# Reading a Binding Interface: An Antibody Fv Against a Metal ABC Transporter ATPase

The target is a metal ABC transporter ATPase from Tumebacillus, possibly one domain of it. The binder is an antibody Fv, a heavy and a light variable domain, each numbered sequentially from its own first residue.

Target sequence: MFPFLIGRRVYSMMKKYQIEILNHQPGRIELYSPMWKDSDEMSELLTQFDKEPGLHNIAFAKREGTLQISFDEALTKDYARLEQWMQRLEQFGRNR

Starting design: VH: EVQLVESGGGLVQPGGSLRLSCAASGFTFGLQGTVWVRQAPGKGLEWVAFIFIIIYFEYYADTMKGRFTISRDNSKNTLYLQMNSLRAEDTAVYYCTRALFPDNLFDVWGQGTLVTVSS VL: DIQMTQSPSSLSASVGDRVTITCSASSSDDEIYWYQQKPGKSPKPWIYRDSNLASGVPSRFSGSGSGTDFTLTISSLQPEDFATYYCQHLDTTDSTFGQGTKVEIK

Modelled complex:
Amino acid sequence: MFPFLIGRRVYSMMKKYQIEILNHQPGRIELYSPMWKDSDEMSELLTQFDKEPGLHNIAFAKREGTLQISFDEALTKDYARLEQWMQRLEQFGRNR
Amino acid sequence: EVQLVESGGGLVQPGGSLRLSCAASGFTFGLQGTVWVRQAPGKGLEWVAFIFIIIYFEYYADTMKGRFTISRDNSKNTLYLQMNSLRAEDTAVYYCTRALFPDNLFDVWGQGTLVTVSS
Amino acid sequence: DIQMTQSPSSLSASVGDRVTITCSASSSDDEIYWYQQKPGKSPKPWIYRDSNLASGVPSRFSGSGSGTDFTLTISSLQPEDFATYYCQHLDTTDSTFGQGTKVEIK
């Protein structure tokens, strides 16, 4: 994965899905999207990550459209795995 | 006005350490990337380290292997470059620049801070 | 390791001349960026993703190319164009800057 392109991909995904960052800190991020409210598709996507190593807690408040993720800080340096996750998210979004 | 200001450069002996600062004003570090780029005297540009703060993504050029680390102080809107085990070839002006997405253009540059590694 | 080769290393030209700087990459998937740097100053963004002019760049500048070969062209050189121009490639695996081309005005 090329480091300068990861930001473009994240930016594009956030724009496409109207994702806003509510809070971020080492090992934790909180997100919101109006498109996630009452979304069965979002719930389905999240099951793909239920047993993913390095992700500790994924809390989706379906009615509010908010998502909280806790993760190992070392995960940010596992570039091959980050690339695999980005590809899964991009493929899932294209099927919509 | 959007600005980046580097500081912390100076004269240091080989094997020494130095911490550079990059202070942002007119914007908050977030969805942009930040890149440290250096320029040895009379030479071209060389990227050193990249951080995409929102996911705490850090990536370093191979030539900095294990010697340089980025850190952040959110209360000061400031990024740091910790440089250890410095060598004469690390002598350069160090720039902090913003990588603007989605175009990936380094659009805002600081004035640079000079690091001289010499006996 | 991907190499970027800029040509020429330096050139001298008169006001009004057409100037072309080339940048060759080892990979055909490259996006090419250009930066202008004047002596004693920080680099400035100039051209991004091959052919798009950064904000404030005069229309006498253009970028072109495909595959591995890219150019920056100044259609009518002006005194304020004295600077060093750096190309930078980006691809899925690597990024490097070219060594620079110094443009001197006679």

Structures and outcomes alike are computed here, not measured, so experiments may tell a different story.

The target's site joins its N-terminal segment and first helix to nearby strands and a second helix. Much of it is nonpolar: Phe2, Pro3, Phe4, Ile6, Val10, Met14, Ile21 and Leu82. Arg8 adds a positive charge, and His24, Gln25 and Thr76 add polar character.

In the starting model, heavy CDR-H2 covers much of this surface. Heavy Phe50 lies on Pro3 and Phe4, heavy Phe52 on Gly7 and Val10, and heavy Phe57 on Pro3, Ile6, Tyr79 and Leu82. Light Glu31 forms a salt bridge with Arg8, and light Tyr33 hydrogen-bonds to it. Each step below makes its replacements in the best design so far, and the result is kept only if it ranks higher.

## Step 1: heavy F50D, heavy I54W and light T93F

The replacements are F50D and I54W in heavy CDR-H2 and T93F in light CDR-L3. With all three in place the modelled interface deteriorates severely, and the starting design remains the best design so far. Beforehand, heavy Phe50 rests on Pro3 and Phe4, heavy Ile54 covers Ile21 and His24, and light Thr93 only grazes Phe2. Afterwards the model places none of the three new residues reliably, so there are no new contacts to read. A likely contributor is heavy Asp50, which sets a negative charge against a nonpolar patch, but the three effects cannot be separated.

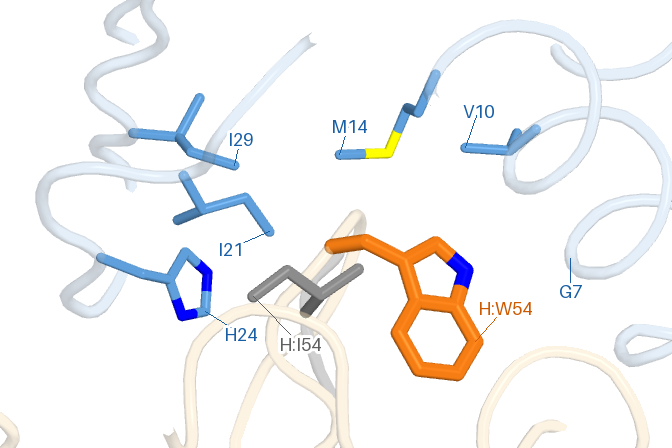
Heavy I54W, with the old side chain in gray, the new one in orange and target residues including Ile21 and His24 in blue. The close-ups each come from a single predicted structure, whose polar contacts are dashed; only those that persist from model to model count as bonds in the text.

## Step 2: heavy Y56F and light T92R

Here Y56F alters heavy CDR-H2 and T92R alters light CDR-L3. The modelled interface improves, and this pair is carried forward. Heavy Tyr56 starts against Gln25 and Pro26, with its backbone hydrogen-bonded to Thr76. Heavy Phe56 gives up that hydrogen bond and Pro26 but lies against His24, Gln25, Phe71 and Thr76. Light Thr92 exchanges a backbone-to-backbone hydrogen bond with Phe2 for side-chain packing on the same residue as Arg92, and heavy Ile55 gains Val10. The fully nonpolar ring of phenylalanine probably suits Phe71, though the gain belongs to the pair as tested.

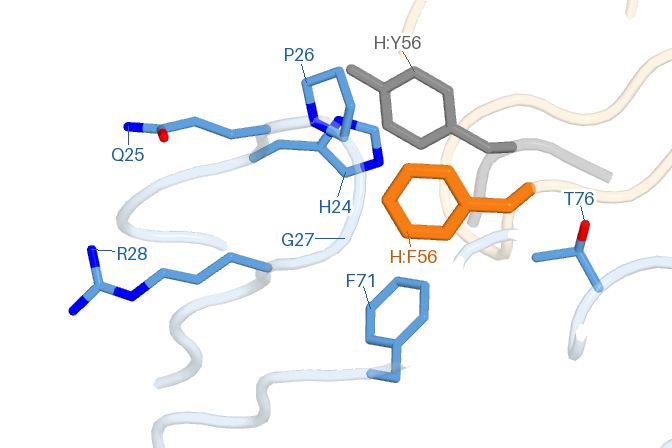
Heavy Y56F beside target residues His24, Gln25, Pro26, Phe71 and Thr76.

## Step 3: heavy F52Y and heavy P102E

F52Y falls in heavy CDR-H2 and P102E in heavy CDR-H3. The modelled interface deteriorates, so neither replacement is kept. Heavy Phe52 packs against Gly7 and Val10; as Tyr52 it touches Ile6 and Gly7 instead. Heavy Glu102 retains the backbone hydrogen bond to Arg8 and the packing on Tyr11 that Pro102 had, and adds a hydrogen bond to Tyr11. Heavy Phe101 also gains a backbone-to-backbone hydrogen bond with Arg8. More hydrogen bonds, then, do not mean a better prediction. The polar hydroxyl of Tyr52 may fit poorly in a nonpolar spot, but this step cannot say which replacement costs more.

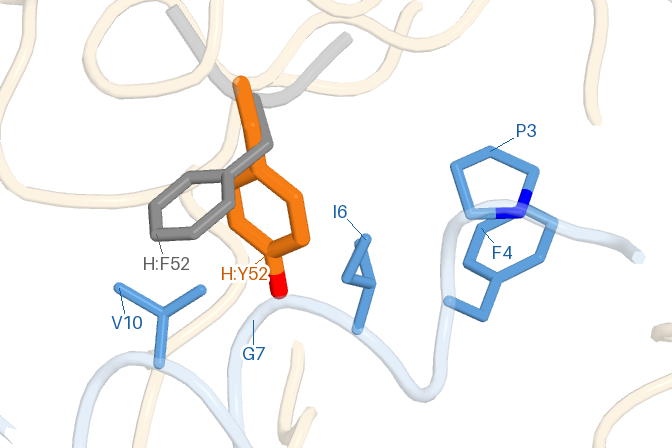
Heavy F52Y beside target residues Ile6, Gly7 and Val10.

## Step 4: heavy I54L

A single replacement, I54L, is made in heavy CDR-H2. It makes the modelled interface deteriorate, and the best design so far is unchanged. Heavy Ile54 packs on Ile21 while its backbone hydrogen-bonds to His24. Leu54 packs on both residues but lacks the hydrogen bond, and neighbouring heavy Ile55 loses Val10. Leucine and isoleucine match in size and polarity, so the difference probably lies in side-chain shape and its effect on the loop.

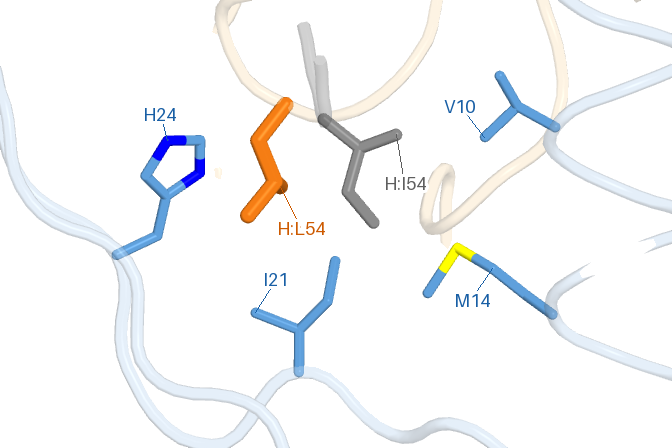
Heavy I54L beside target residues Val10, Met14, Ile21 and His24.

## Step 5: heavy G30L and light D91S

This step combines G30L in heavy CDR-H1 with D91S in light CDR-L3. The modelled interface holds steady, neither better nor worse, and the best design so far stays in place. Neither original residue has a lasting contact with the target. Heavy Leu30 now packs on Ile21 and His24, while light Ser91 just brushes Phe2 and Leu5. The new leucine contact brings no overall gain; a benefit from one replacement may be offset by a cost from the other, but the pair alone cannot show it.

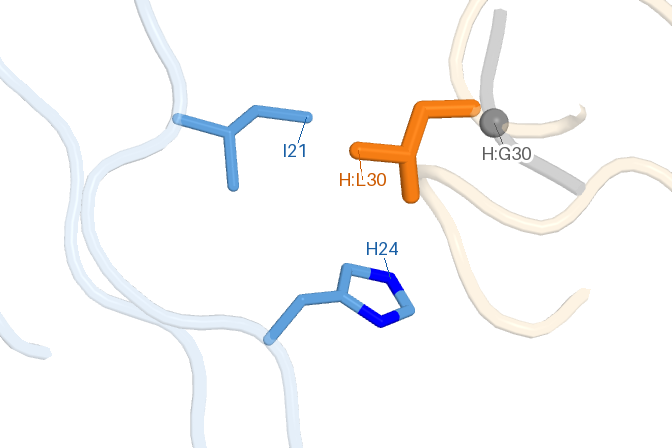
Heavy G30L beside target residues Ile21 and His24.

## Step 6: heavy I53D, heavy D103T and light D94G

Three replacements arrive together: I53D in heavy CDR-H2, D103T in heavy CDR-H3 and D94G in light CDR-L3. The result is an improved modelled interface, and all three join the best design so far. At heavy position 53 the backbone hydrogen bond to His24 is the same before and after, so the contacts show no clear benefit from Asp53. Heavy Asp103 merely skims Arg8, whereas Thr103 makes a backbone hydrogen bond to it. Light Gly94, like Asp94, has only a faint contact with Phe4, and now also one with Pro3. Elsewhere heavy Ile55 gains Leu82 and heavy Phe101 gains Arg8, while heavy Phe50 loses Pro3. Removing the charge of Asp94 beside nonpolar Phe4 may help, but no replacement can be credited alone.

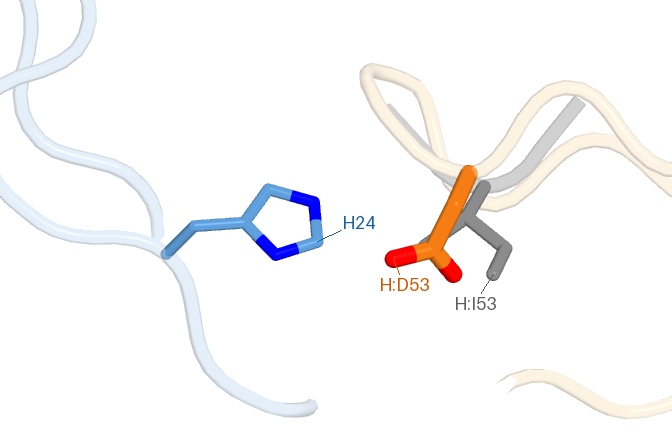
Heavy I53D beside target residue His24.

## Step 7: light D91S

D91S, in light CDR-L3, is now made by itself. On its own it causes the modelled interface to deteriorate, and Asp91 stays. Light Asp91 has slight contact with Phe2 and Pro3; Ser91 has slight contact with Leu5. Next to it, light Arg92 shifts its packing from Phe2 to Leu5, and heavy Ile55 loses Val10. The direct contacts at position 91 are too weak to explain the result, which may instead reflect the changed placement of its neighbours.

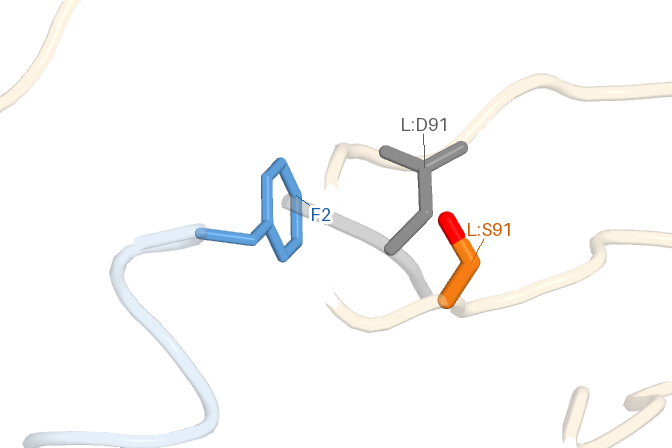
Light D91S beside target residue Phe2.

## Step 8: heavy I54L

I54L returns in heavy CDR-H2, this time with the replacements from Step 6 present. Again the modelled interface deteriorates, and Ile54 is retained. Ile54 packs on Ile21 and hydrogen-bonds to His24 through its backbone. Leu54 reaches more nonpolar residues, namely Val10, Met14, Ile21 and Ile29, but the hydrogen bond is gone. That loss is probably part of the cost, and the wider nonpolar contact does not make up for it.

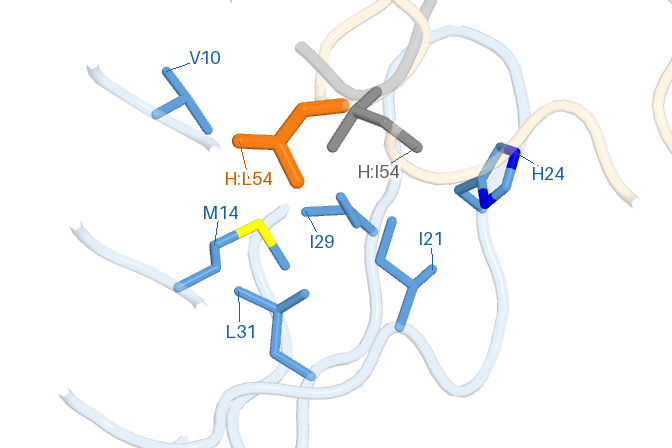
Heavy I54L beside target residues including Val10, Met14, Ile21, His24 and Ile29.

## Step 9: heavy G33F, heavy F52Y and heavy P102E

G33F in heavy CDR-H1 joins F52Y in CDR-H2 and P102E in CDR-H3. The modelled interface deteriorates drastically, and the set is dropped. Heavy Gly33 has no lasting target contact, heavy Phe52 packs on Gly7 and Val10, and heavy Pro102 packs on Tyr11 with a backbone hydrogen bond to Arg8. None of the new residues is placed with confidence, so their contacts cannot be compared. Phenylalanine is far larger than glycine and may crowd the loop, but the other two replacements could also contribute.

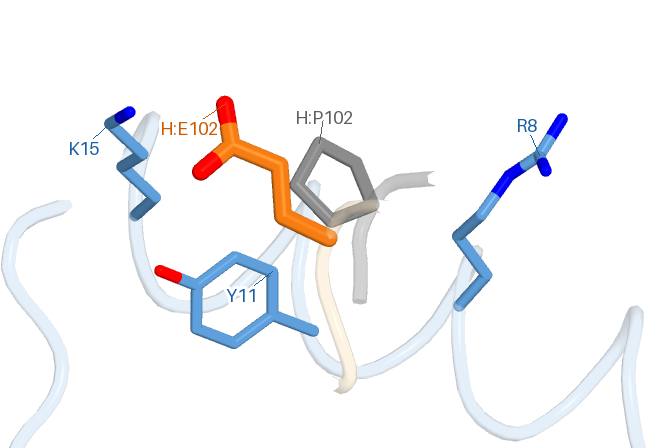
Heavy P102E beside target residues Arg8, Tyr11 and Lys15.

## Step 10: heavy I54L and heavy F57I

Two heavy CDR-H2 residues are replaced, I54L and F57I. Together they leave the modelled interface deteriorated, and both original residues remain. Leu54 packs on Met14 and Ile21 and this time keeps the backbone hydrogen bond to His24. The larger change is at position 57: Phe57 spans Met1, Pro3, Ile6, Tyr79 and Leu82, while Ile57 reaches only Ile6. Heavy Phe50 gains Pro3, but heavy Ile55 loses Leu82 and heavy Phe56 loses Pro26. The smaller, non-aromatic Ile57 probably covers too little surface, although I54L may add to the cost.

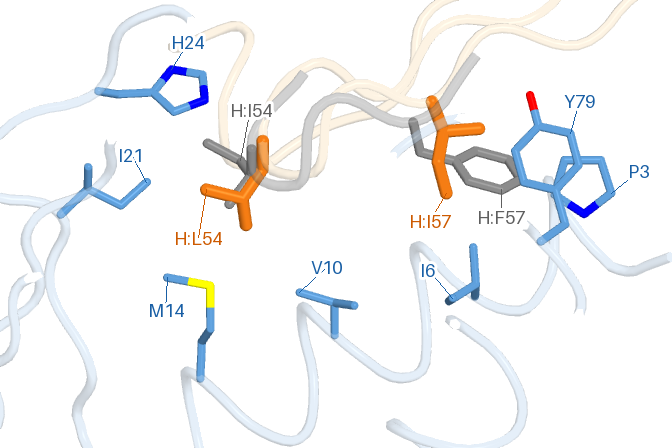
Heavy F57I and I54L beside target residues including Pro3, Ile6, Met14, Ile21 and Tyr79.

## Step 11: light L90W

L90W places a much larger side chain in light CDR-L3. The modelled interface deteriorates, and Leu90 is kept. Leucine and tryptophan both pack on Phe4, so the direct contact looks unchanged. The losses are elsewhere: heavy Ile55 leaves Leu82, and the side chain of heavy Asn104 no longer hydrogen-bonds to the backbone of Phe4. Tryptophan's bulk may disturb the surroundings of Phe4.

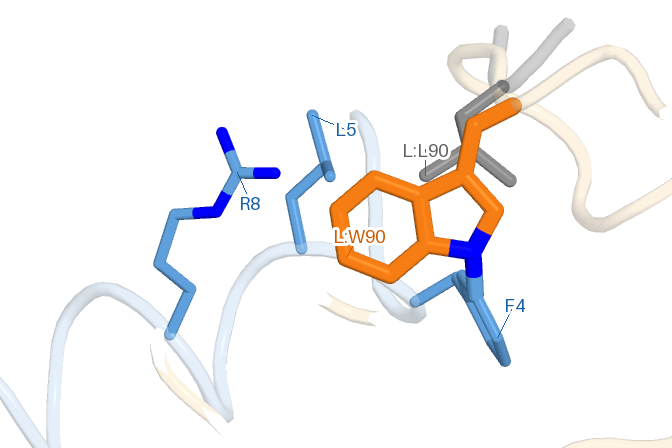
Light L90W beside target residues Phe4, Leu5 and Arg8.

## Step 12: light S95T

The replacement is S95T in light CDR-L3. With it the modelled interface improves, and Thr95 enters the best design so far. Serine and threonine both pack on Phe4, and light Leu90 gains contact with Leu5. Threonine carries one more methyl group, which probably offers Phe4 a little more nonpolar surface.

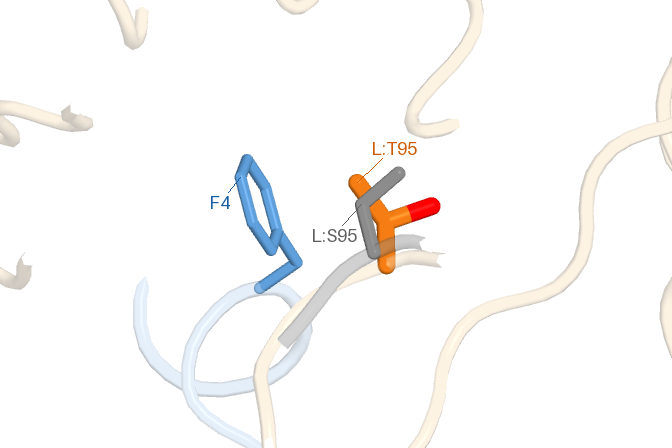
Light S95T beside target residue Phe4.

## Step 13: heavy F57L

F57L tests heavy CDR-H2 position 57 alone. The modelled interface deteriorates, and Phe57 stays. Leu57 keeps Pro3, Ile6 and Tyr79 but gives up Met1 and Leu82. Heavy Phe50 gains Pro3, heavy Ile54 gains Met14 and heavy Asn104 packs on Phe4, while heavy Phe56 loses Pro26. These gains do not compensate, probably because leucine is smaller than phenylalanine and lacks its aromatic ring.

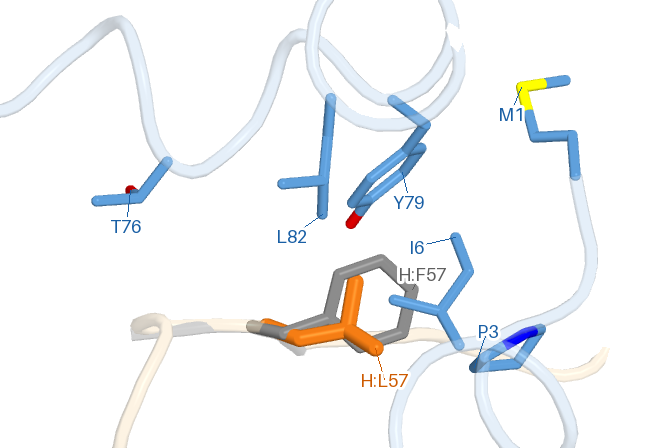
Heavy F57L beside target residues Met1, Pro3, Ile6, Tyr79 and Leu82.

## Step 14: heavy P102E

P102E, in heavy CDR-H3, is now isolated. The modelled interface deteriorates by a wide margin, and Pro102 remains. Glu102 keeps both the backbone hydrogen bond to Arg8 and the packing on Tyr11, and heavy Phe101 gains a backbone-to-backbone hydrogen bond with Arg8. Yet heavy Leu31 loses Met14, heavy Phe101 no longer packs on Arg8, and heavy Asn104 loses its hydrogen bond to Arg8. A negative charge near Arg8 would seem favourable, so the cost more likely comes from these disturbed neighbours.

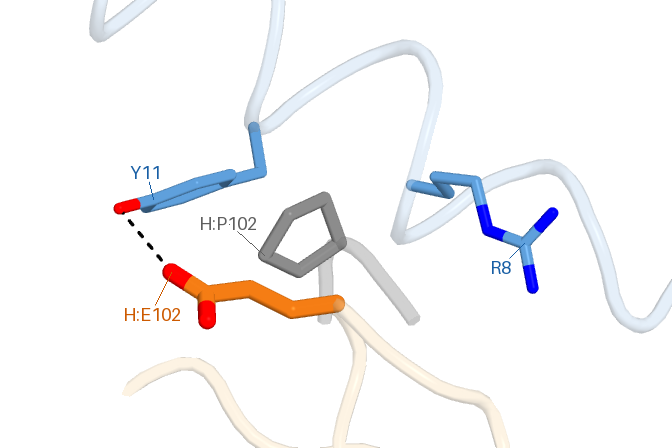
Heavy P102E beside target residues Arg8 and Tyr11.

## Step 15: heavy F50Y, heavy F101R and light G94D

F50Y in heavy CDR-H2, F101R in heavy CDR-H3 and G94D in light CDR-L3 are combined. The modelled interface deteriorates heavily, and none is carried forward. Heavy Tyr50 keeps Phe4 and adds Pro3. Heavy Arg101 still packs on Gly7 and Tyr11 but not on Arg8, and light Asp94 moves from grazing Pro3 and Phe4 to grazing Phe2. Heavy Asp53 gains a hydrogen bond to His24, and heavy Ile54 gains Met14 and Ile29. Against this, heavy Trp47 loses Phe4, heavy Ile55 loses Val10 and heavy Phe56 loses Phe71. Arg101 brings a second positive charge towards Arg8, a plausible source of repulsion, but the three replacements are not separated.

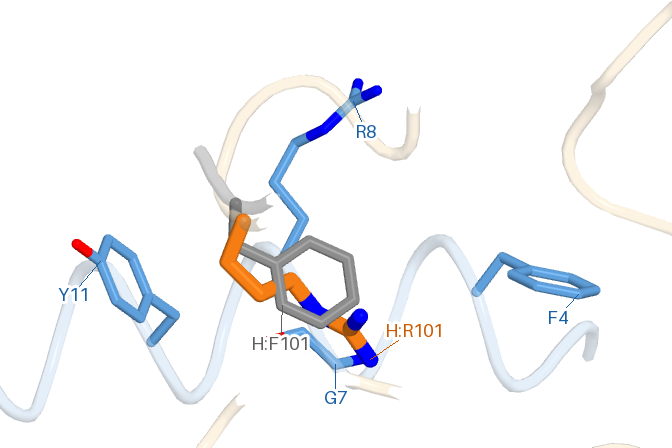
Heavy F101R beside target residues Phe4, Gly7, Arg8 and Tyr11.

## The overall best design

The overall best is the design reached in Step 12. It differs from the start by heavy Y56F, I53D and D103T and light T92R, D94G and S95T, and it is predicted to be far better. The model's confidence in its interface is moderate.

Final design: VH: EVQLVESGGGLVQPGGSLRLSCAASGFTFGLQGTVWVRQAPGKGLEWVAFIFDIIFFEYYADTMKGRFTISRDNSKNTLYLQMNSLRAEDTAVYYCTRALFPTNLFDVWGQGTLVTVSS VL: DIQMTQSPSSLSASVGDRVTITCSASSSDDEIYWYQQKPGKSPKPWIYRDSNLASGVPSRFSGSGSGTDFTLTISSLQPEDFATYYCQHLDRTGTTFGQGTKVEIK

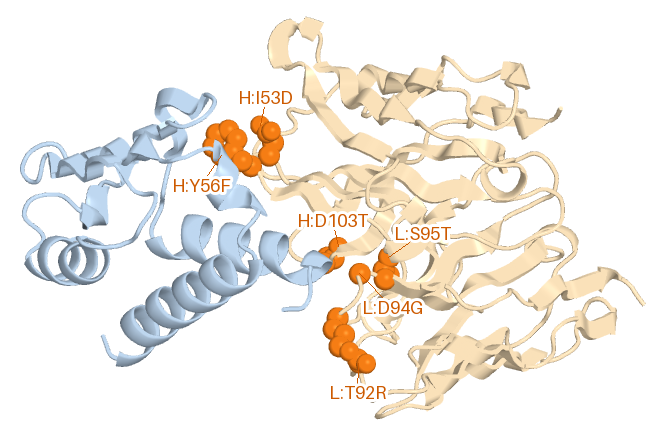
The whole final complex, with the target in pale blue, the binder in pale orange and the side chains that differ from the start as orange spheres.

## What this target wants from a binder

The predictions favor a broad nonpolar surface built around heavy CDR-H2. Position 57 carries much of it and favors phenylalanine: leucine alone does worse, and isoleucine does worse alongside I54L. Position 54 favors isoleucine, since leucine alone fails twice. Phenylalanine at 56 belongs to an improving pair, so its own share is uncertain. Phenylalanine at 50 and 52 is also the safer choice, because every combination that replaces either one does worse, though neither position is tested alone.

Phe4 is a second focus. In the final model, heavy Val35, Trp47, Phe50 and Phe106 surround it with light Leu90 and Thr95. Small or medium side chains suit the light-chain positions: threonine improves on serine at 95, while tryptophan at 90 does worse than leucine. Glycine at light 94 is in an improving set and aspartate in a failing one, which hints against charge there without proving it. Light Asp91 is better kept, even though its contacts do not explain why.

Arg8 wants polar or negatively charged partners. Light Glu31 and Tyr33 and heavy Asn104 fill that role in the final model, and heavy Thr103 adds a backbone hydrogen bond. Heavy Pro102 should stay, as glutamate there is strongly disfavored even alone. A further positive charge close to Arg8 is a risk, given the failure of the set containing F101R.

More broadly, the predictions favor keeping charge away from the nonpolar patch, being wary of bulk in tight places, and judging a replacement by its effect on neighbouring residues as well as by its own contacts.